Interviewer: What surface does this binder cover?

Designer: A patch of loops and neighbouring helices, with both hydrophobic and charged side chains, on 2-amino-4-hydroxy-6-hydroxymethyldihydropteridine diphosphokinase from Alteromonadales. The structures and binding effects, however believable, are computed rather than measured.

Interviewer: The target sequence is: MAEIYISIGSNIERERHFQNGLRALIERFPDYRHSNVYESEPVGFSGRNFFNSVFAATTSLNVEQVCQILKQIEHDNGRTRGDKKFSPRTLDLDLLMYDDLICELPAQLPRDEITKNAFVLLPLSEVAAQVKHPVVGETIQTIWQNYHNPSQKLWKVEL

The starting 80-residue minibinder is: MSKKEKKEKELKKEYKKFQKLYKKALKAKKKGSSKYNEILEKAYKVLRKAIRRFSKLSPESRKILRKMRKQMSEGYSLRR

Computed backbone of the complex, before any changes:
């Protein structure tokens, strides 16, 4: 069994796509926890605000199988494959960690955004507080407590 | 040169690169530079690669990696 952590993001019809994505994740990974949902301003571009959260689960599936499931859920929620410049951000599902694996394929694990972006780090800290980051060697809670980036604005929302 | 010896030489090279980046990050932090997080991220990527490639090489390599990881942890503690 492996512990997995998945970032959920949406900024187009975000309530609907976020809720559909979460429902699909629960169906595929029933042994789960879910962080609070946050609204965040887009980083590095202008656009609509995102809903962001982290989904945590225990699974017997390997990394490849998990990634394939995430791609299918994204596809089912209107993410058209093959042309990213025409793909709205209806639903983004990114594998953040799979136990303590460090790899680049089939996914970048641990995902670089964990230590960079408050909209990933804060919700991850809610479901993985005592988990040590495989590269940094500190708990996610400690990394969050020392995190400071005033340019990244986010706030809790209720769905 | 054996495969093990080549990897040990590679690890020493990555260690030296990491030390240069880590020291540069500490200088940026001391100056209040906005580049602290960017430089720390570069050091992170060196450490990530080194752990992936060399963690099973030898007890010596694991000792070097633990030192780099301790420094990385200290760098993340200073991000405030």
């Amino acid at each position: 069994m492996a512990e997995i952590y998945i970032s959920i993001g949406s900024n187009i019809e975000r309530e609907r796509h976020f809720q559909n994505g979460l429902r699909a994740l629960i169906e595929r990974f029933p042994d789960y926890r879910h962080s609070n949902v946050y609204e965040s301003e887009p980083v590095g571009f202008s656009g609509r605000n995102f809903f962001n959260s982290v989904f945590a689960a225990t699974t017997s599936l390997n990394v490849e199988q998990v990634c394939q499931i995430l791609k299918q859920i994204e596809h089912d929620n209107g993410r058209t494959r093959g042309d990213k410049k025409f793909s709205p951000r209806t639903l983004d599902l990114d594998l953040l960690m799979y136990d303590d694996l460090i790899c680049e394929l089939p996914a970048q694990l641990p995902r670089d955004e964990i230590t960079k972006n408050a909209f990933v780090l804060l919700p991850l800290s809610e479901v993985a507080a005592q988990v040590k980051h495989p590269v940094v060697g500190e708990t996610i809670q400690t990394i969050w407590q020392n995190y400071h980036n005033p340019s990244q604005k986010l706030w809790k929302v209720e769905l | 040169m054996s495969k093990k010896e080549k990897k040990e030489k590679e690890l020493k090279k990555e260690y030296k690169k990491f030390q240069k980046l880590y020291k540069k990050a500490l200088k940026a932090k001391k100056k209040g530079s906005s580049k602290y997080n960017e430089i720390l991220e570069k050091a992170y990527k060196v450490l990530r690669k080194a752990i992936r490639r060399f963690s099973k090489l030898s007890p010596e390599s694991r000792k070097i990696l633990r030192k780099m990881r301790k420094q990385m942890s200290e760098g993340y503690s200073l991000r405030r």

How do they meet?

Designer: Mainly through the binder's second and third helices. Every target residue we discuss is numbered 100 or above, and lower numbers belong to the binder.

Interviewer: The first trial is Leu40→Tyr + Gly75→Leu + Ser77→Lys. What happens?

Designer: Leu40 in helix 2 and Gly75 in helix 3 have no steady partners, while Ser77 grazes the target's Glu138 and Asn146. Predicted affinity is much higher, and this becomes the running best. Lys77 forms a salt bridge with Glu138, Tyr40 brushes Val136, and Leu75 stays unengaged. The binder's Tyr76 also gains packing and a backbone hydrogen bond with Ile143. The charge pair plausibly helps, but no substitution is isolated.

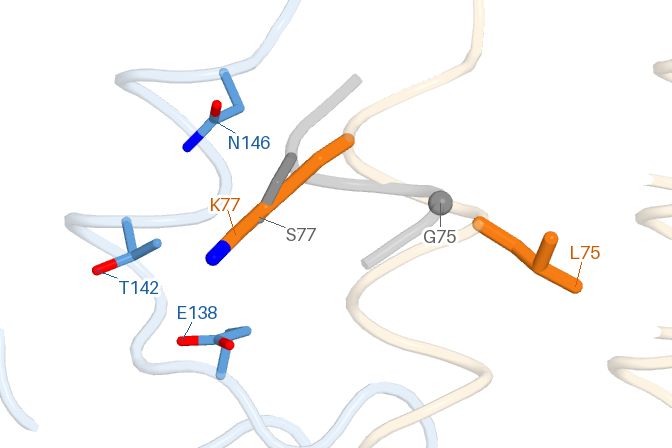
Ser77→Lys and Gly75→Leu with target Glu138, Thr142 and Asn146, showing old side chains in gray, new ones in orange and target residues in blue. These views use one predicted model apiece and draw its polar contacts as dashes; only those that persist from model to model count as bonds in the text.

Interviewer: What about Leu47→Phe + Arg79→Lys?

Designer: Leu47 in helix 2 rests on the target's Val135, and Arg79 in helix 3 has no lasting contact. Predicted binding is essentially unchanged, so the running best stays. Phe47 still meets Val135 in a shifted pose, and Lys79 remains free. Either hydrophobic side chain seems able to cover the valine.

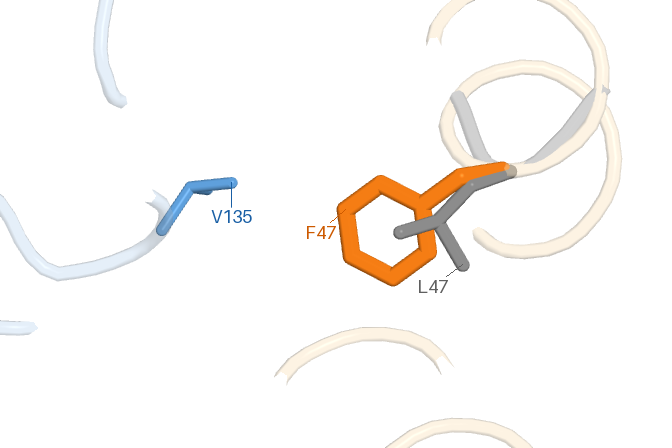
Leu47→Phe beside target Val135.

Interviewer: And Tyr44→Asp + Arg69→Leu + Tyr76→Ile?

Designer: Tyr44 in helix 2 lies against the target's His133, Val135 and Val136. In helix 3, Arg69 hydrogen-bonds to the Pro134 backbone, while Tyr76 touches Val136, Ile143 and Asn146 and bonds to the Ile143 backbone. The predicted loss is large, with no reliable placement of the binder. Removing both rings probably costs packing, though the effects cannot be separated.

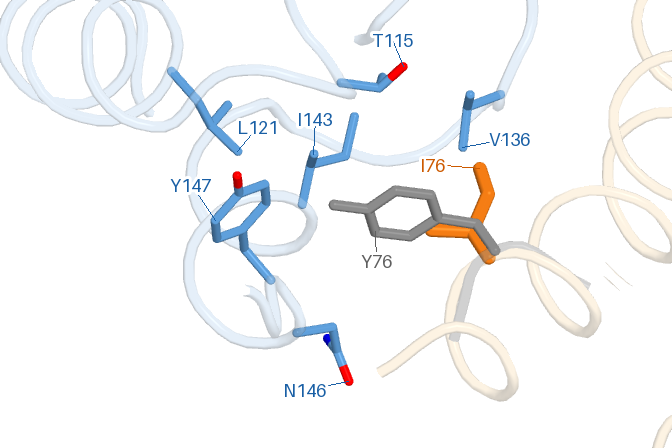
Tyr76→Ile overlaid among target Thr115, Leu121, Val136, Ile143, Asn146 and Tyr147.

Interviewer: What does Tyr44→Asn do alone?

Designer: It replaces the ring covering His133, Val135 and Val136, and is predicted to diminish binding sharply. The binder sits differently, with Asn44 just reaching the target's Ile102. A small polar side chain apparently cannot replace that broad aromatic surface.

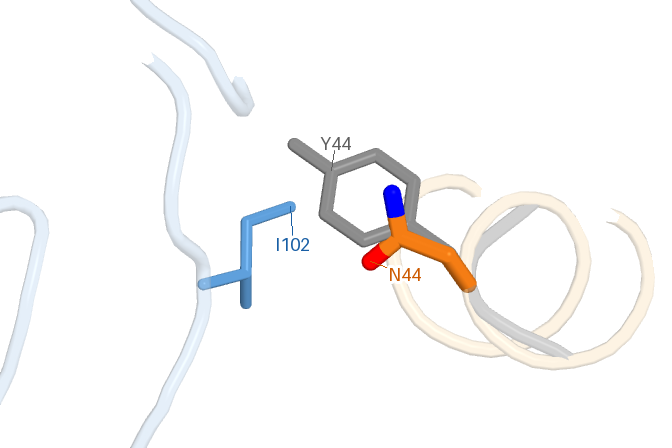
Tyr44→Asn with target Ile102.

Interviewer: How does Glu41→Asp + Ser73→Met + Lys77→Ser fare?

Designer: Glu41 in helix 2 skims the target's Lys116. Ser73 and Lys77 in helix 3 both hold Glu138, by a hydrogen bond and a salt bridge respectively. Predicted affinity is far lower, and the binding position becomes uncertain. Methionine may crowd a spot suited to serine, while Ser77 lacks the charge to pair with Glu138.

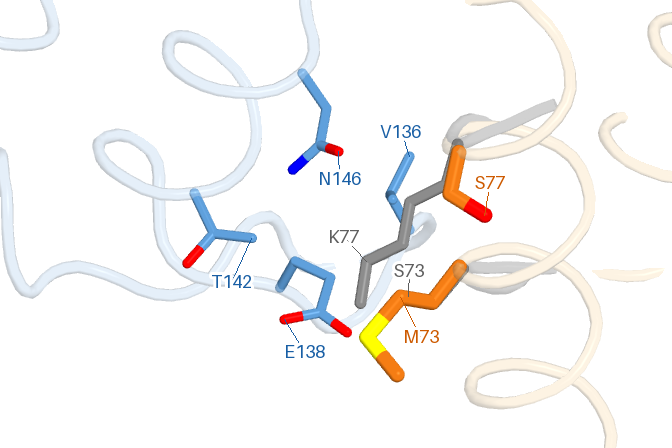
Ser73→Met and Lys77→Ser overlaid near target Val136, Glu138, Thr142 and Asn146.

Interviewer: What comes of Ser55→Arg + Arg80→Gln?

Designer: Ser55, in the loop after helix 2, has no stable contact, and the terminal Arg80 lightly touches the target's His148. The pair gives a predicted gain and is carried forward. Arg55 forms a salt bridge with Asp100 and hydrogen-bonds to its backbone, Gln80 still brushes His148, and Glu41 gains a salt bridge with Lys116. The added charge pairs are a plausible explanation.

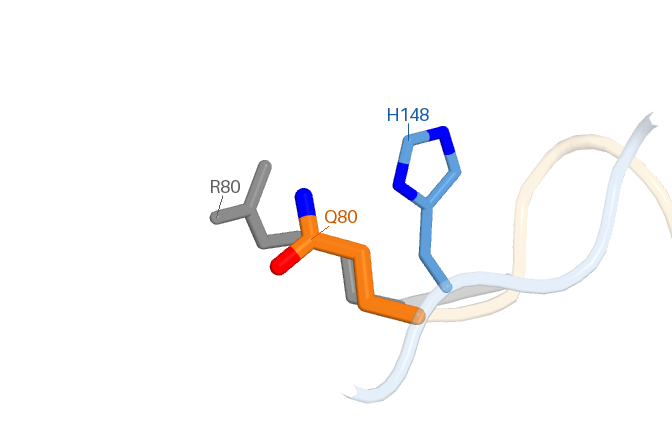
Arg80→Gln beside target His148.

Interviewer: And Glu41→Arg + Leu47→Phe?

Designer: Glu41 pairs with the target's Lys116, and Leu47 covers Val135. There is a large predicted loss. Phe47 keeps its contact, but Arg41 finds no partner. Since phenylalanine is tolerated in the earlier trial, suspicion falls on putting a positive charge near Lys116.

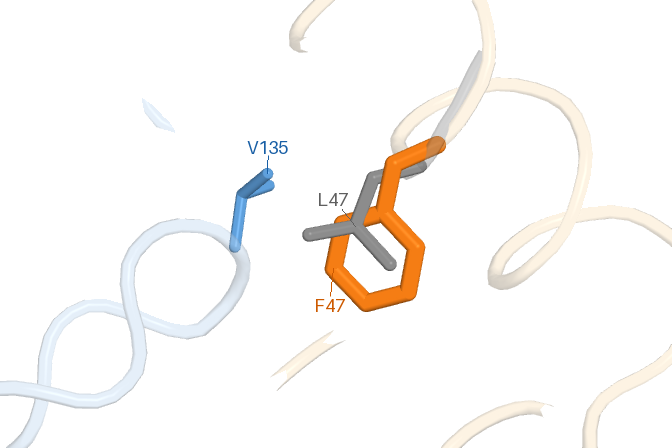
Leu47→Phe next to target Val135.

Interviewer: What about Arg55→Glu?

Designer: Arg55 holds the target's Asp100 by both side chain and backbone. Predicted affinity is lower with glutamate, which makes no steady contact. An acid cannot form that salt bridge, which supports the idea that Arg55 contributes to the earlier gain.

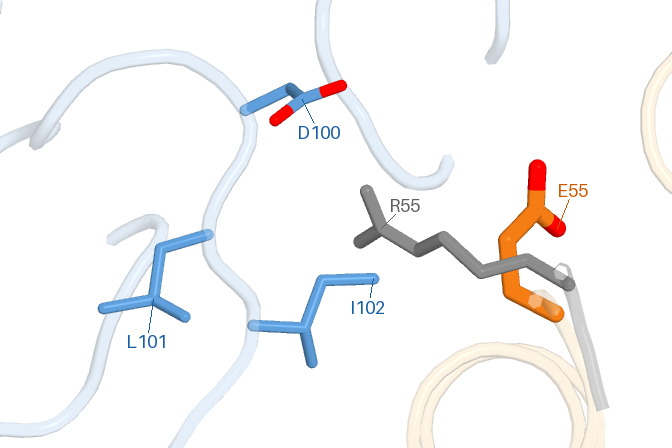
Arg55→Glu with target Asp100, Leu101 and Ile102.

Interviewer: How does Ile51→Leu turn out?

Designer: Ile51 in helix 2 nestles against the target's Ile102 and Val135. The substitution is predicted to diminish binding. Leu51 touches the same residues, so those contacts do not explain it. The binder adopts a different pose, however, and side-chain branching may matter to how it sits.

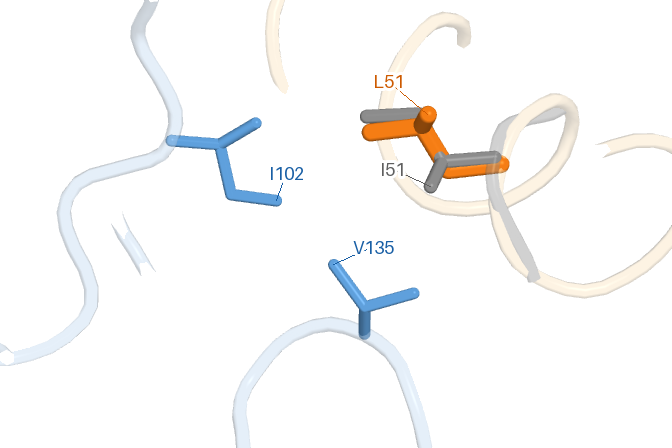
Ile51→Leu with target Ile102 and Val135.

Interviewer: What happens with Glu41→Asp + Ser73→Lys + Lys77→Pro?

Designer: Glu41 pairs with the target's Lys116, Ser73 and Lys77 engage Glu138, and Lys77 also leans on Asn146. Predicted affinity is much lower, and no dependable arrangement emerges. Proline may disrupt helix 3, and lysine may be too bulky at position 73, despite the nearby acid.

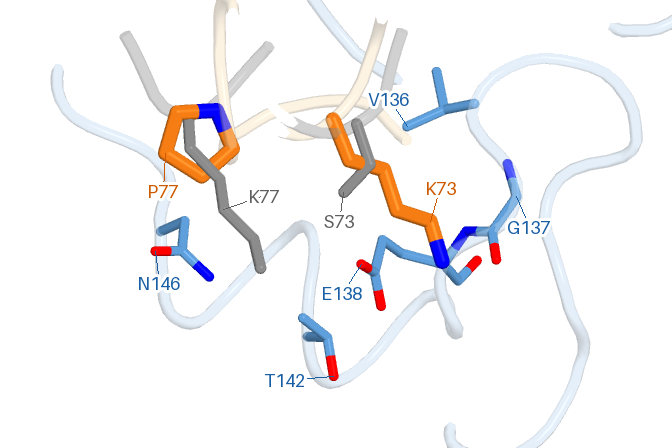
Lys77→Pro and Ser73→Lys overlaid near target Val136, Gly137, Glu138, Thr142 and Asn146.

Interviewer: And Arg69→Gln?

Designer: In the running best, Arg69 lies against the target's Val135 and Gly137. Glutamine is predicted to boost binding, and it is kept. Gln69 hydrogen-bonds to the backbones of Pro134 and Val135. Its shorter, neutral side chain seems to fit this loop well enough to offset losing the Tyr76 contact with Val136 and the Lys77 salt bridge with Glu138.

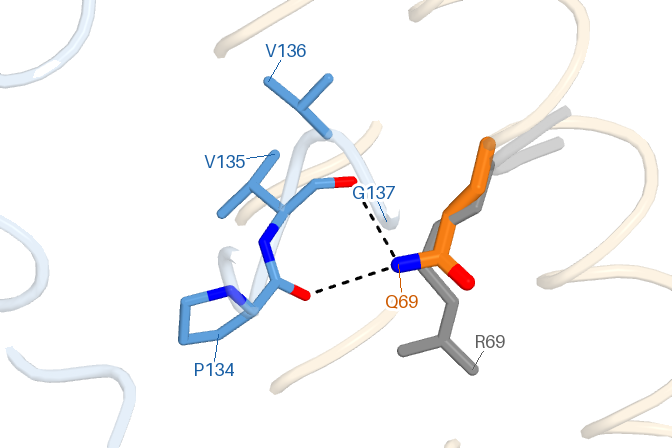
Arg69→Gln beside target Pro134, Val135, Val136 and Gly137.

Interviewer: What does Leu47→Lys do?

Designer: Leu47 sits on the target's Val135. Lysine brings a large predicted loss and leaves the binder without a convincing placement. Leucine and phenylalanine both suit this hydrophobic spot, so burying a charge is the likely problem.

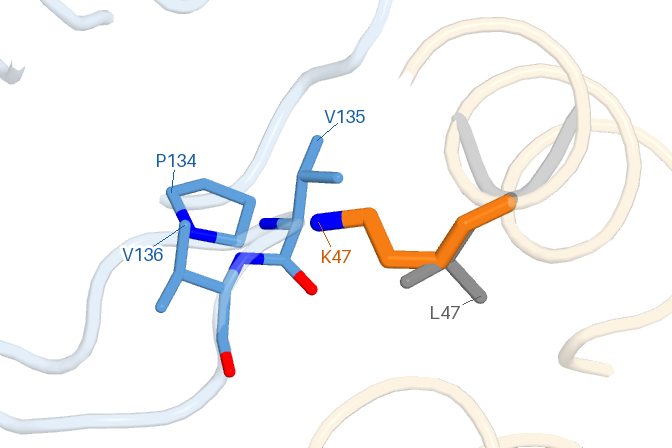
Leu47→Lys overlaid near target Pro134, Val135 and Val136.

Interviewer: How about Tyr76→Val + Lys77→Ser + Arg79→Asp?

Designer: Tyr76 contacts the target's Thr115, Ile143 and Asn146, Lys77 rests on Asn146, and Arg79 grazes Lys116. Together the substitutions are predicted to diminish binding greatly, and no trustworthy pose results. Valine may be too short to fill the tyrosine's place, though the other changes could contribute.

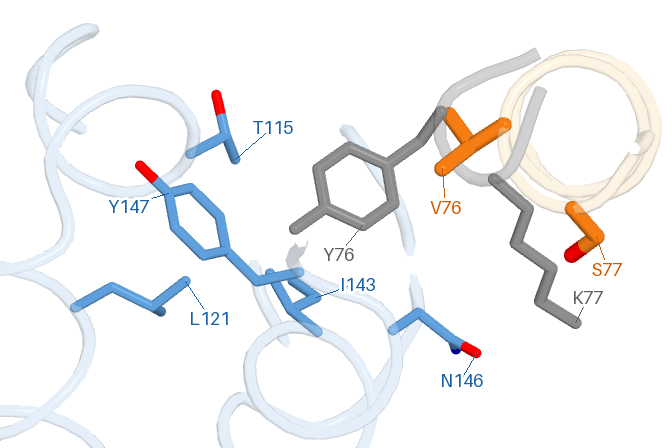
Tyr76→Val and Lys77→Ser overlaid among target Thr115, Leu121, Ile143, Asn146 and Tyr147.

Interviewer: And Arg52→Tyr + Lys77→Leu?

Designer: Arg52 in helix 2 lies on the target's Ile102, and Lys77 on Asn146. The result is a predicted loss. Both replacements keep those contacts, and Tyr44 and Tyr76 pick up Val136. However, Arg48 loses its bond to the Pro110 backbone, Ile51 leaves Val135, and Tyr76 leaves Asn146. The cost may lie in these indirect changes.

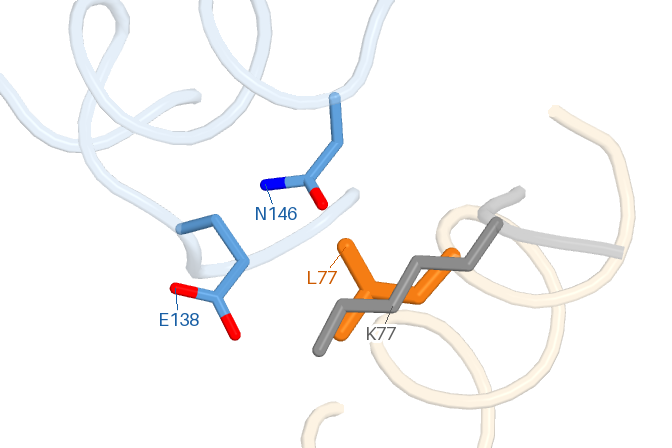
Lys77→Leu with target Glu138 and Asn146.

Interviewer: What comes of Glu41→Asn + Tyr76→Ile?

Designer: Glu41 supplies the salt bridge to the target's Lys116, while Tyr76 sits among Thr115, Ile143 and Asn146. Predicted affinity is far lower, with the binder's position unresolved. Asparagine removes the charge, and isoleucine, branched close to the backbone, may fit poorly. Either could be responsible.

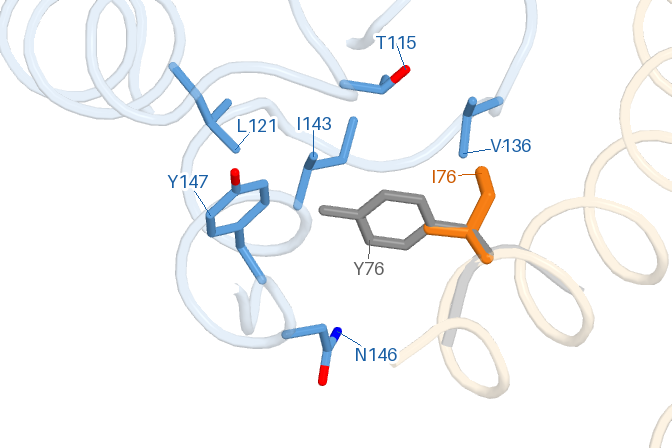
Tyr76→Ile overlaid near target Thr115, Leu121, Val136, Ile143, Asn146 and Tyr147.

Interviewer: What about Glu41→Asp + Tyr76→Leu + Arg79→Ser?

Designer: Glu41 and Tyr76 have those same partners, and Arg79 skims Lys116. Predicted affinity holds about level, so the running best stands. Asp41 keeps the salt bridge, and Ser79 has no steady partner. Leu76 fits against Thr115, Val136 and Ile143 without tyrosine's hydrogen bond. This suggests that suitable packing can suffice there, and that Asp41 is not the main trouble in the earlier trials containing it.

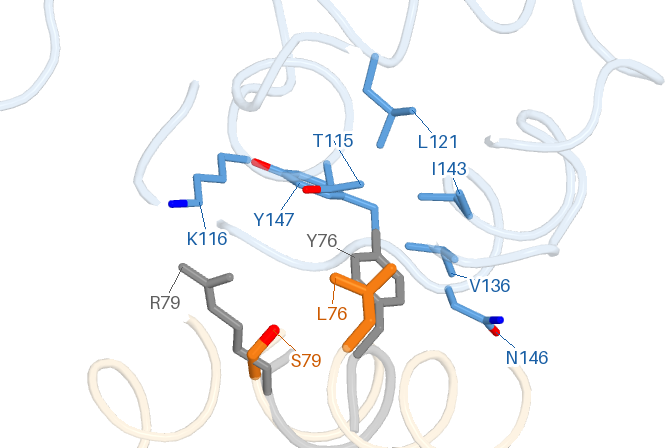
Tyr76→Leu and Arg79→Ser with target Thr115, Lys116, Val136, Ile143 and their neighbours.

Interviewer: How does Arg48→Lys + Arg52→Met + Ser73→Asn fare?

Designer: Arg48 in helix 2 lies across the target's Ile102 and Val135, pairs with Glu104, and hydrogen-bonds to the backbones of Cys103, Leu109 and Pro110. Arg52 touches Ile102, and Ser73 bonds to Glu138. The predicted loss is severe. Lys48 pairs with Asp112 instead, Met52 disengages, and Asn73 meets Leu101 and Ile102. Lysine probably cannot reproduce arginine's spread of hydrogen bonds, although that substitution is not isolated.

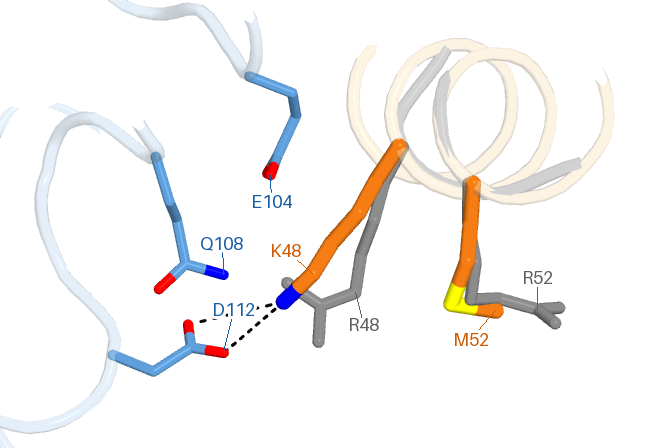
Arg48→Lys and Arg52→Met with target Glu104, Gln108 and Asp112.

Interviewer: And Ile51→Tyr?

Designer: Ile51 spans the target's Ile102 and Val135. Tyrosine is predicted to diminish binding strongly. It retains only Ile102, and the pose shifts: Tyr44 leaves His133, Leu47 leaves Val135, Arg48 loses its bond to Cys103, and Glu41 approaches the like-charged Asp112. The ring appears too large for this position.

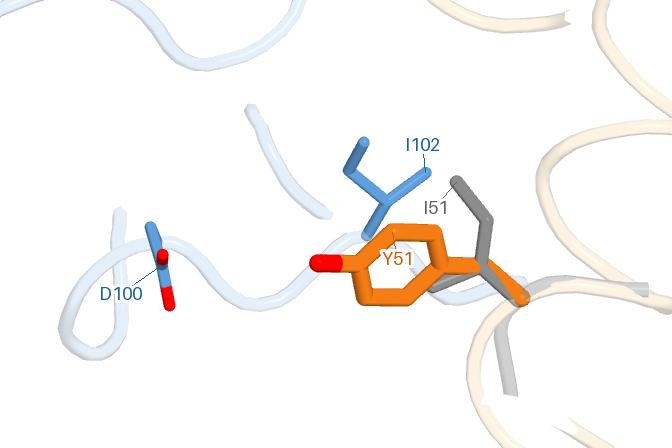
Ile51→Tyr with target Asp100 and Ile102.

Interviewer: What does Gln69→Leu do?

Designer: Gln69 bonds to the target backbone at Pro134 and Val135. Predicted affinity is much lower with leucine. It touches Val135, but its side chain cannot hydrogen-bond, which likely matters here. The Glu41 salt bridge and the Ile51 contact with Val135 also disappear, despite new contacts around Val136.

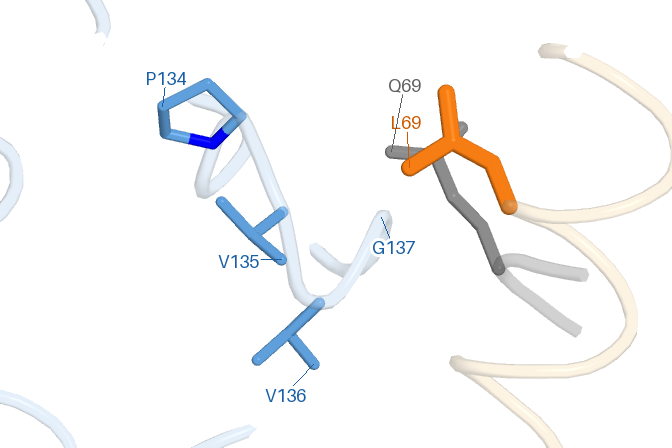
Gln69→Leu beside target Pro134, Val135, Val136 and Gly137.

Interviewer: Which design is best overall?

Designer: The one carrying Leu40→Tyr + Ser55→Arg + Arg69→Gln + Gly75→Leu + Ser77→Lys + Arg80→Gln. Its predicted affinity is far higher than the starting design's, and its interface is modelled with confidence.

Its sequence is: MSKKEKKEKELKKEYKKFQKLYKKALKAKKKGSSKYNEIYEKAYKVLRKAIRRFRKLSPESRKILRKMQKQMSELYKLRQ

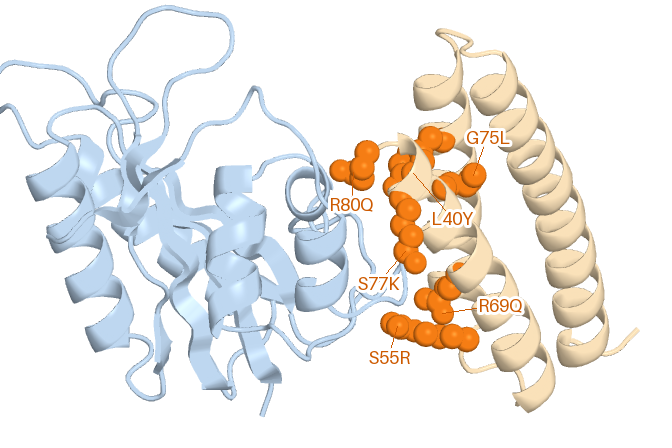
The whole final complex, with the target pale blue, the binder pale orange and side chains that differ from the start as orange spheres.

Interviewer: So what does this target want from a binder?

Designer: The predictions favor hydrophobic cover over the target's Ile102, His133 and Val135: tyrosine at binder position 44, leucine or perhaps phenylalanine at 47, and isoleucine at 51. Beside these, Arg48 reaches Glu104 and the loop backbone. Position 76 suits tyrosine or leucine against Thr115 and Ile143.

Around that core, they favor an acid at 41 facing Lys116, arginine at 55 facing Asp100, and glutamine at 69 bonding to the backbone of Pro134 and Val135. Serine at 73 beside Glu138 and lysine at 77 also look preferable, though the evidence there, as at 41, 48 and 76, comes from combined substitutions.

They disfavor reversed charges at 41 or 55, a small polar residue at 44, a charge at 47, altered shape or extra bulk at 51, and leucine at 69. Larger residues at 73, valine or isoleucine at 76, and proline in helix 3 are probably also best avoided.